The target, nitrogen regulatory protein P-II from Actinomycetes: MRDVKRIELVVESGVAGRFLGALDSLGLTHRTVIPGIYGRGQHGERGGDPFSTFDNTFVLVAVDPDRIDEVLLALRPLLESVGGMCLVSDAQSVRY

The starting design, a 64-residue minibinder: MLDQYLRDLRRAMRDEDEEKFFRVFDEGLDAIEAHGADTPLGKRVNKEMFEIYGEFIRELAAAQ

The site lies on target helices. Ala22, Leu26, Leu73, Ala74, Pro77 and Leu78 provide nonpolar surface, alongside Gly17 and Gly21, the polar Ser25 and Ser81, and the charged Arg18 and Glu70. The binder faces it with helices 2 and 3. All structures and binding effects here are computed, not measured, and may be mistaken.

## Candidate 1

F22L replaces a helix 2 ring that rests on target Pro77. The predicted binding verdict is strongly unfavorable. No reliable pose emerges, perhaps because leucine lacks the flat face that suits a proline ring.

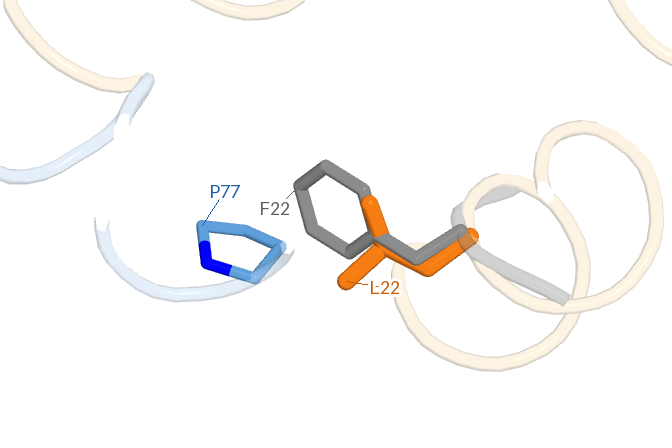
F22L overlaid on the earlier pose near Pro77, with the old side chain gray, the new one orange and target residues blue. In every panel, a dashed line is a polar contact in that particular model; a bond that most other predictions lack is treated as absent in the text.

## Candidate 2

The binder is altered by F22I, at the same contact with target Pro77. Its predicted grip is greatly loosened. The binder cannot be placed with confidence, again suggesting that an aliphatic side chain is a poor substitute for the ring.

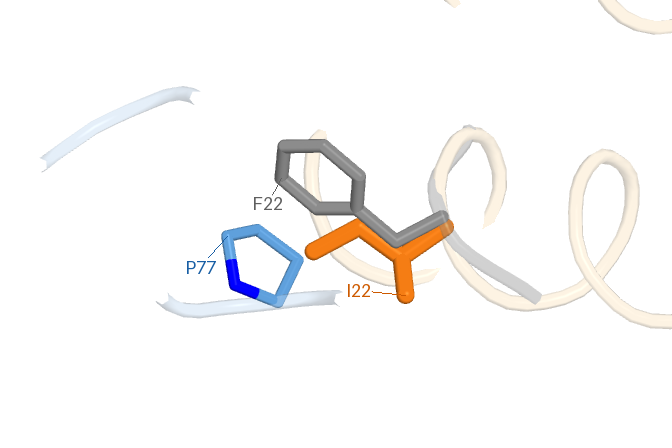
F22I overlaid on the earlier pose near target Pro77.

## Candidate 3

I57F changes a helix 3 residue nestled among target Leu26, Glu70, Leu73 and Ala74. The entry is a large predicted regression from the running best. The pose is uncertain, and the ring may be too bulky for this space.

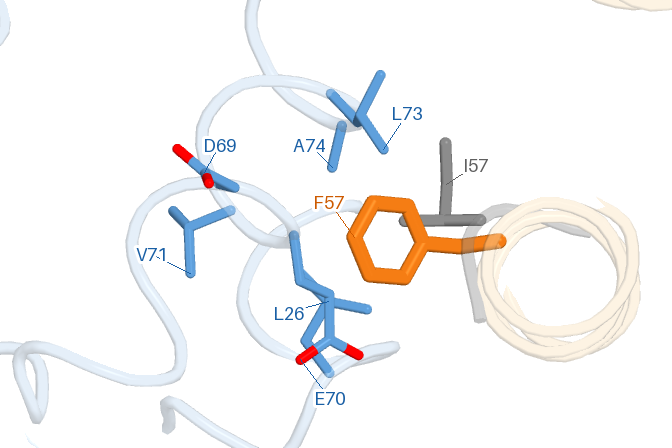
I57F overlaid on the earlier pose near target Leu26, Glu70, Leu73 and Ala74.

## Candidate 4

I57L puts an isomer of isoleucine into the same cluster of target residues. Its computed effect on binding is strongly negative. No dependable pose is found. Since the volume is unchanged, the position of the branch probably matters.

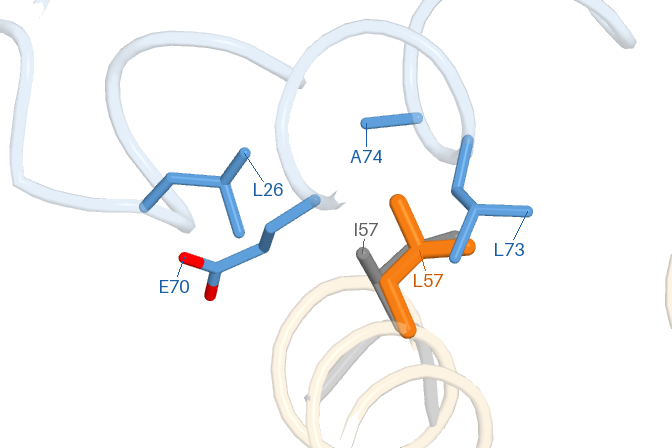
I57L overlaid on the earlier pose near target Leu26, Glu70, Leu73 and Ala74.

## Candidate 5

E48Q neutralizes a helix 3 glutamate with no lasting target contact. With it introduced, predicted affinity falls sharply. The pose becomes uncertain, a result the contacts do not explain.

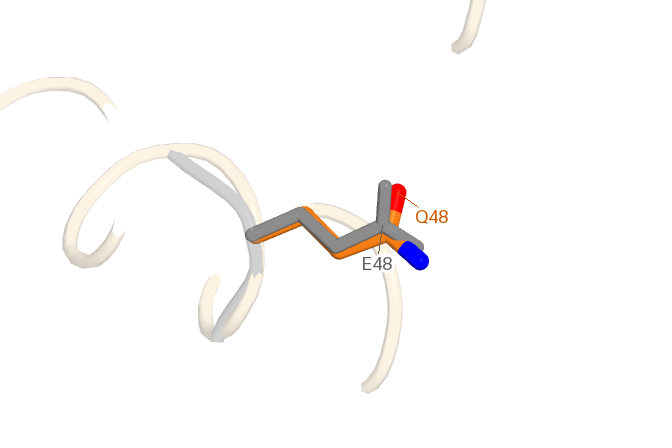
E48Q, with no target residue close enough to draw.

## Candidate 6

F22V+Y53D removes two rings. Binder Phe22 rests on target Pro77, while Tyr53 lies against target Ala22 and Ala74 and hydrogen-bonds to the Ala74 backbone. The predicted verdict is strongly unfavorable, with no credible pose. Lost ring packing or a charge on nonpolar surface could be responsible, but the swaps cannot be separated.

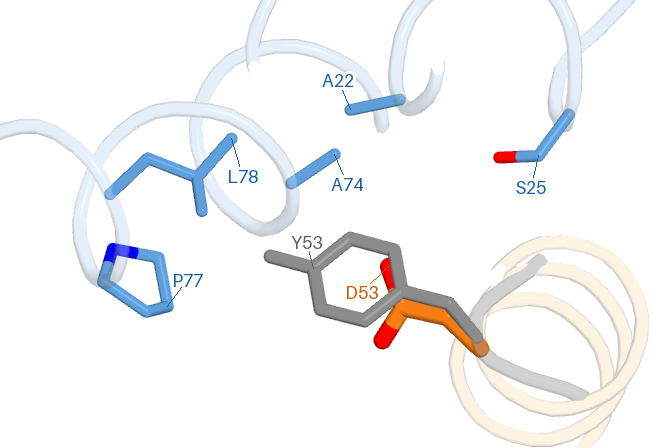
Y53D overlaid on the earlier pose near target Ala22, Ala74 and Pro77.

## Candidate 7

The binder is altered by R58E, reversing the charge of a helix 3 residue that hydrogen-bonds to the backbone of target Ser25. Its modelled grip is much weaker. Placement is unreliable, possibly because the new acid is repelled by nearby target Glu70.

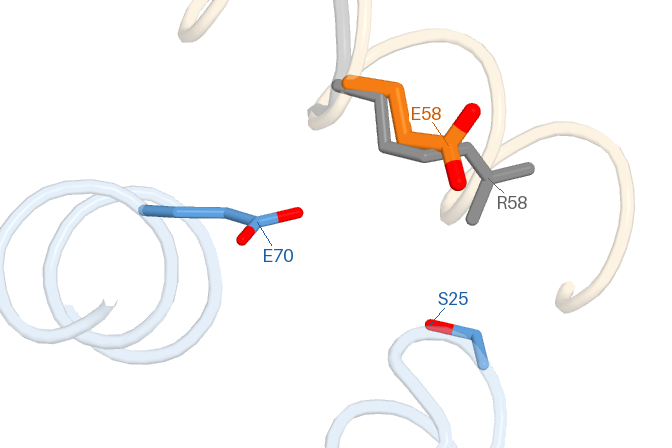
R58E overlaid on the earlier pose near target Ser25 and Glu70.

## Candidate 8

I57V shortens the side chain lying among target Leu26, Glu70, Leu73 and Ala74. This entry is a predicted regression, though milder than with phenylalanine or leucine. Valine touches the same residues. It keeps isoleucine's beta branch but, being a carbon smaller, probably fills the space less well.

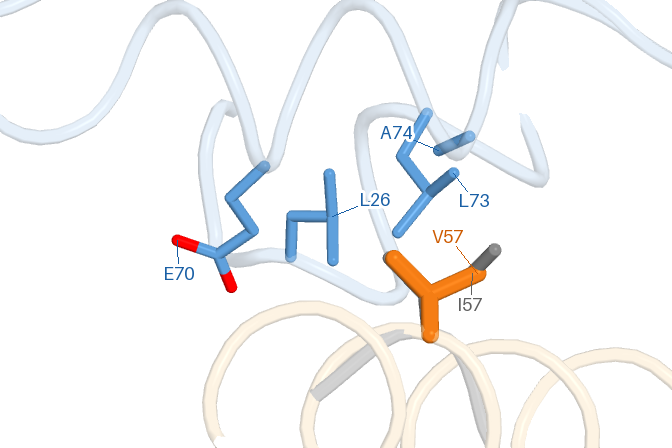
I57V among target Leu26, Glu70, Leu73 and Ala74.

## Candidate 9

E33T+F50I changes binder Glu33, which grazes target Arg18, and Phe50, which covers target Arg18, Gly21 and Ala22. The computed effect is strongly negative, and no pose is well supported. Isoleucine may cover this shallow surface poorly, though losing an acid near the arginine could also contribute.

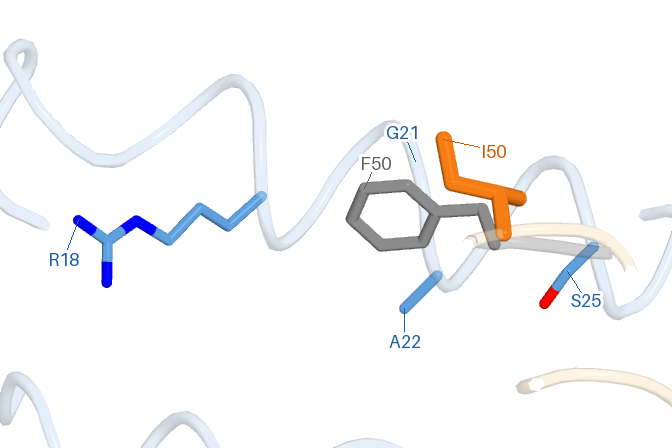
F50I near target Arg18, Gly21, Ala22 and Ser25.

## Candidate 10

L29W+Y53V enlarges the helix 2 residue lying against target Arg18 and shrinks the one on target Ala22 and Ala74. With both introduced, predicted affinity drops steeply. The binding geometry is unresolved. Tryptophan may crowd the arginine, and valine cannot make tyrosine's hydrogen bond, so either could be responsible.

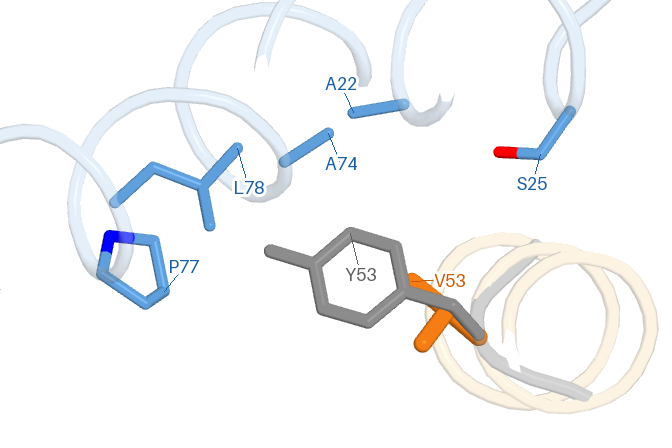
Y53V overlaid on the earlier pose near target Ala22, Ala74 and Pro77.

## Candidate 11

F50N puts a small amide in place of the ring over target Arg18, Gly21 and Ala22. The predicted verdict is strongly unfavorable. Asn50 touches only Gly21. Glycine and alanine leave a flat patch, which a broad ring probably covers better than a short polar group.

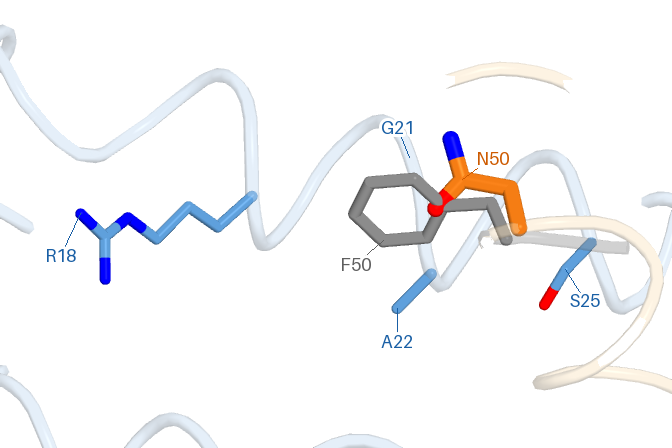
F50N near target Arg18, Gly21, Ala22 and Ser25.

## Candidate 12

The binder is altered by A61T, where a helix 3 methyl group meets target Glu70. Its predicted grip loosens greatly. No trustworthy pose results. Threonine may be too large here, and it also favors helices less than alanine does.

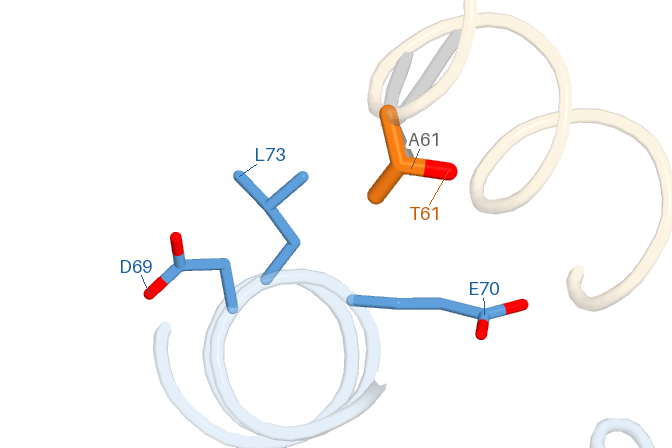
A61T overlaid on the earlier pose near target Asp69, Glu70 and Leu73.

## Candidate 13

R14A trims a helix 1 arginine that has no persistent target contact. The entry is a predicted improvement, and R14A is carried forward in the running best. Ala14 makes no lasting contact either, so the interface offers no explanation.

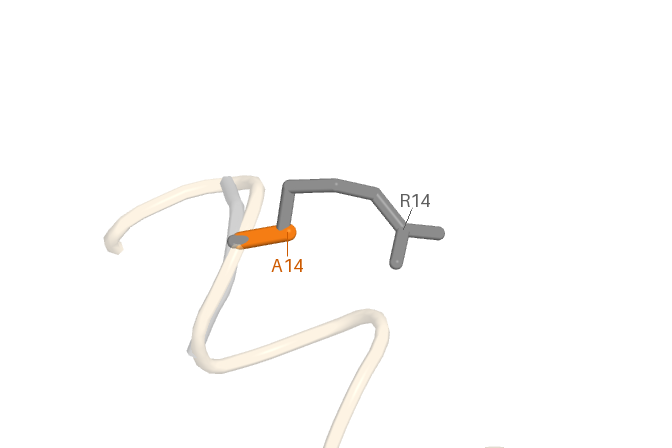
R14A, with no target residue close enough to draw.

## Candidate 14

A61K places a long, positive side chain where alanine meets target Glu70. Its computed effect relative to the new running best is strongly negative. The pose is uncertain despite the opposite charges. As with threonine, there may be too little room.

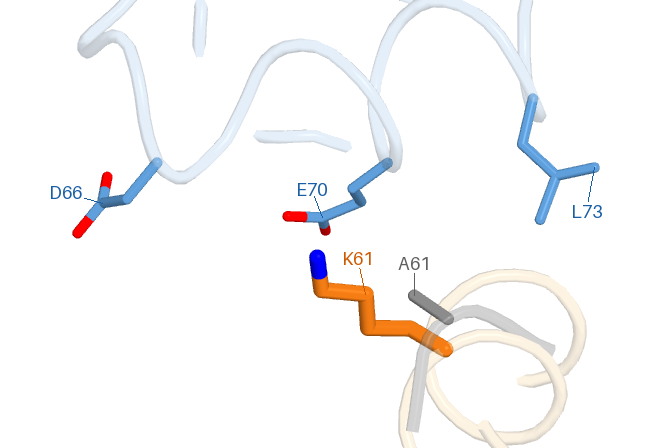
A61K near target Asp66, Glu70 and Leu73.

## Candidate 15

L29W+G54S enlarges binder Leu29, which lies against target Arg18, and Gly54, which brushes target Ser25 and Leu26. With this pair introduced, predicted affinity falls sharply, leaving no reliable pose. Crowding is plausible at either position. L29W has now fared poorly with different partners, but is untested alone.

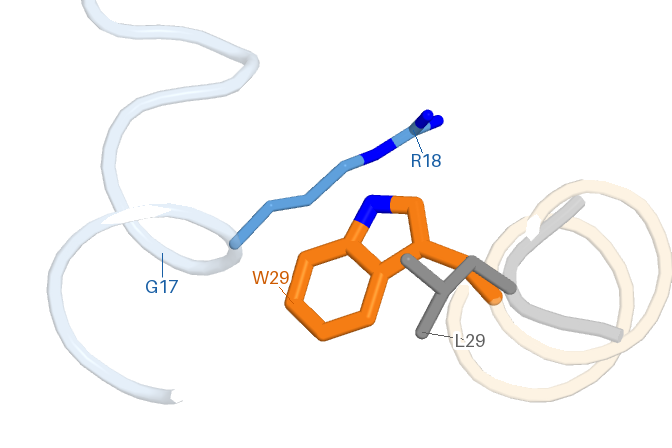
L29W near target Gly17 and Arg18.

## Candidate 16

R58K keeps the positive charge on the residue that hydrogen-bonds to the backbone of target Ser25. The predicted verdict is favorable, and R58K joins R14A in the running best. Lys58 gives up that bond and lies against target Leu26. The bond thus appears dispensable, and lysine's slim chain may fit better while keeping a positive charge near target Glu70.

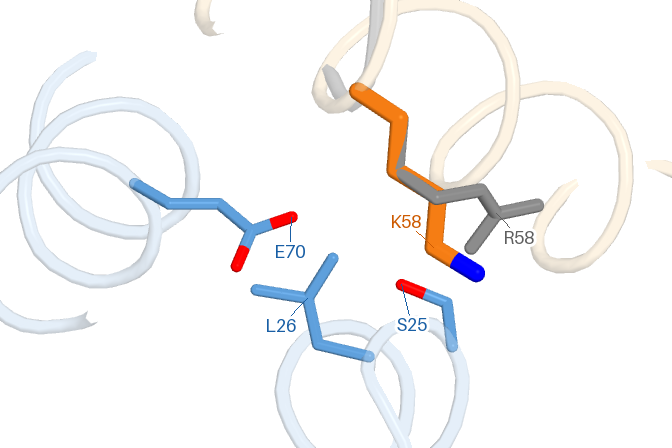
R58K near target Ser25, Leu26 and Glu70.

## Candidate 17

The binder is altered by K58N, replacing the lysine that lies against target Leu26. Its modelled grip is greatly loosened, and its placement is uncertain. Asparagine, like glutamate, lacks both the reach and the positive charge of arginine and lysine, and either property may matter.

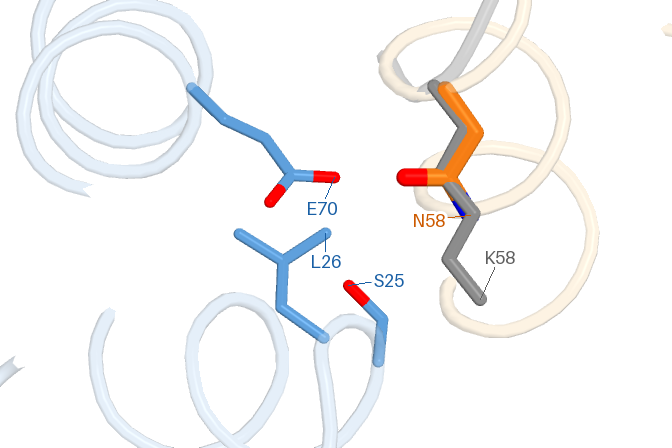
K58N overlaid on the earlier pose near target Ser25, Leu26 and Glu70.

## Candidate 18

Y53M puts a flexible, nonpolar chain in place of the tyrosine on target Ala22 and Ala74. The entry is a large predicted regression, without a dependable pose. This swap isolates position 53 and suggests that hydrophobicity is not enough. The ring, its hydrogen bond to the Ala74 backbone, or both are probably needed.

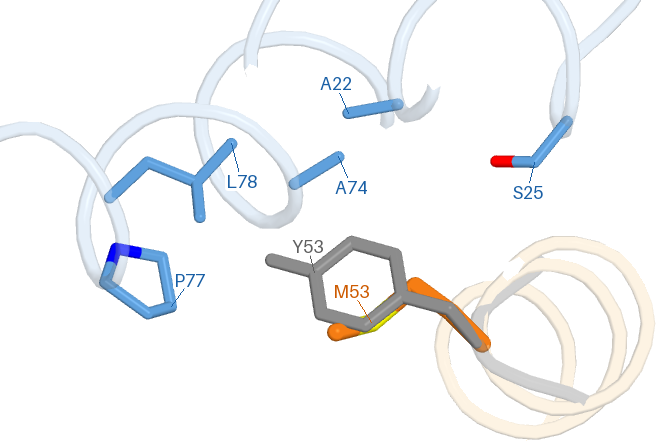
Y53M overlaid on the earlier pose near target Ala22, Ala74 and Pro77.

## Candidate 19

L29I+F50Y changes binder Leu29, against target Arg18, and Phe50, over target Arg18, Gly21 and Ala22. The computed effect is positive, and both swaps are carried forward. Ile29 still meets Arg18, while Tyr50 covers Gly21 and Ala22 but no longer touches the arginine. Keeping a moderate hydrophobe and a flat ring probably preserves the fit, though the gain cannot be assigned to either swap.

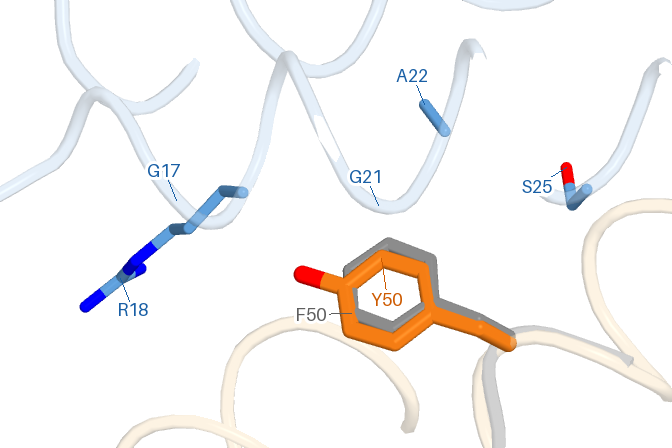
F50Y near target Gly17, Arg18, Gly21, Ala22 and Ser25.

## The final design

The overall best carries R14A+L29I+F50Y+R58K: MLDQYLRDLRRAMADEDEEKFFRVFDEGIDAIEAHGADTPLGKRVNKEMYEIYGEFIKELAAAQ

It is predicted to bind far better than the starting design, with a confidently modelled interface. Binder Glu33 now forms a salt bridge with target Arg18, while Lys58 is no longer among the main contacts.

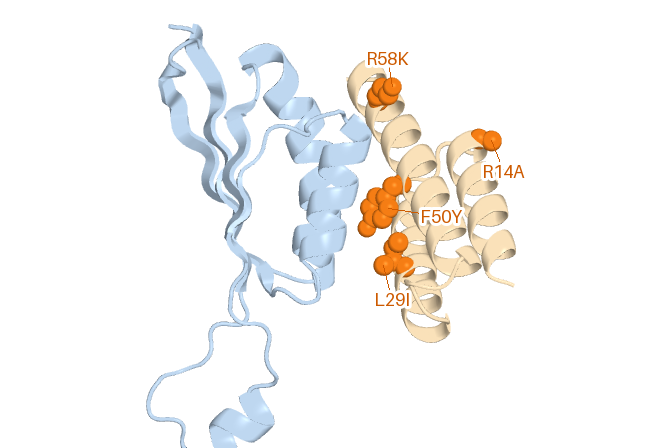
The final complex, with the target pale blue, the binder pale orange and side chains that differ from the start as orange spheres.

## What the target wants

The predictions favor aromatic rings on the shallow parts of the site: binder Phe22 on target Pro77, Tyr50 over target Gly21 and Ala22, and Tyr53 on target Ala22 and Ala74, with its hydrogen bond to the backbone. They favor isoleucine at binder position 57, among target Leu26, Glu70, Leu73 and Ala74, a small alanine at 61, and a long, positive side chain at 58, preferably lysine.

In the final model, target Arg18 is met by binder Ile29 and the acids Asp30 and Glu33, while binder Asp26 hydrogen-bonds to target Ser81. None of these is tested in isolation.

The predictions argue against nonaromatic residues at binder positions 22, 50 and 53, changes of size or branching at 57, added bulk at 61, and glutamate or asparagine at 58. Tryptophan at 29 is suspect, although seen only in combinations. Away from the interface, they favor Ala14 and keeping Glu48, for reasons the contacts do not reveal.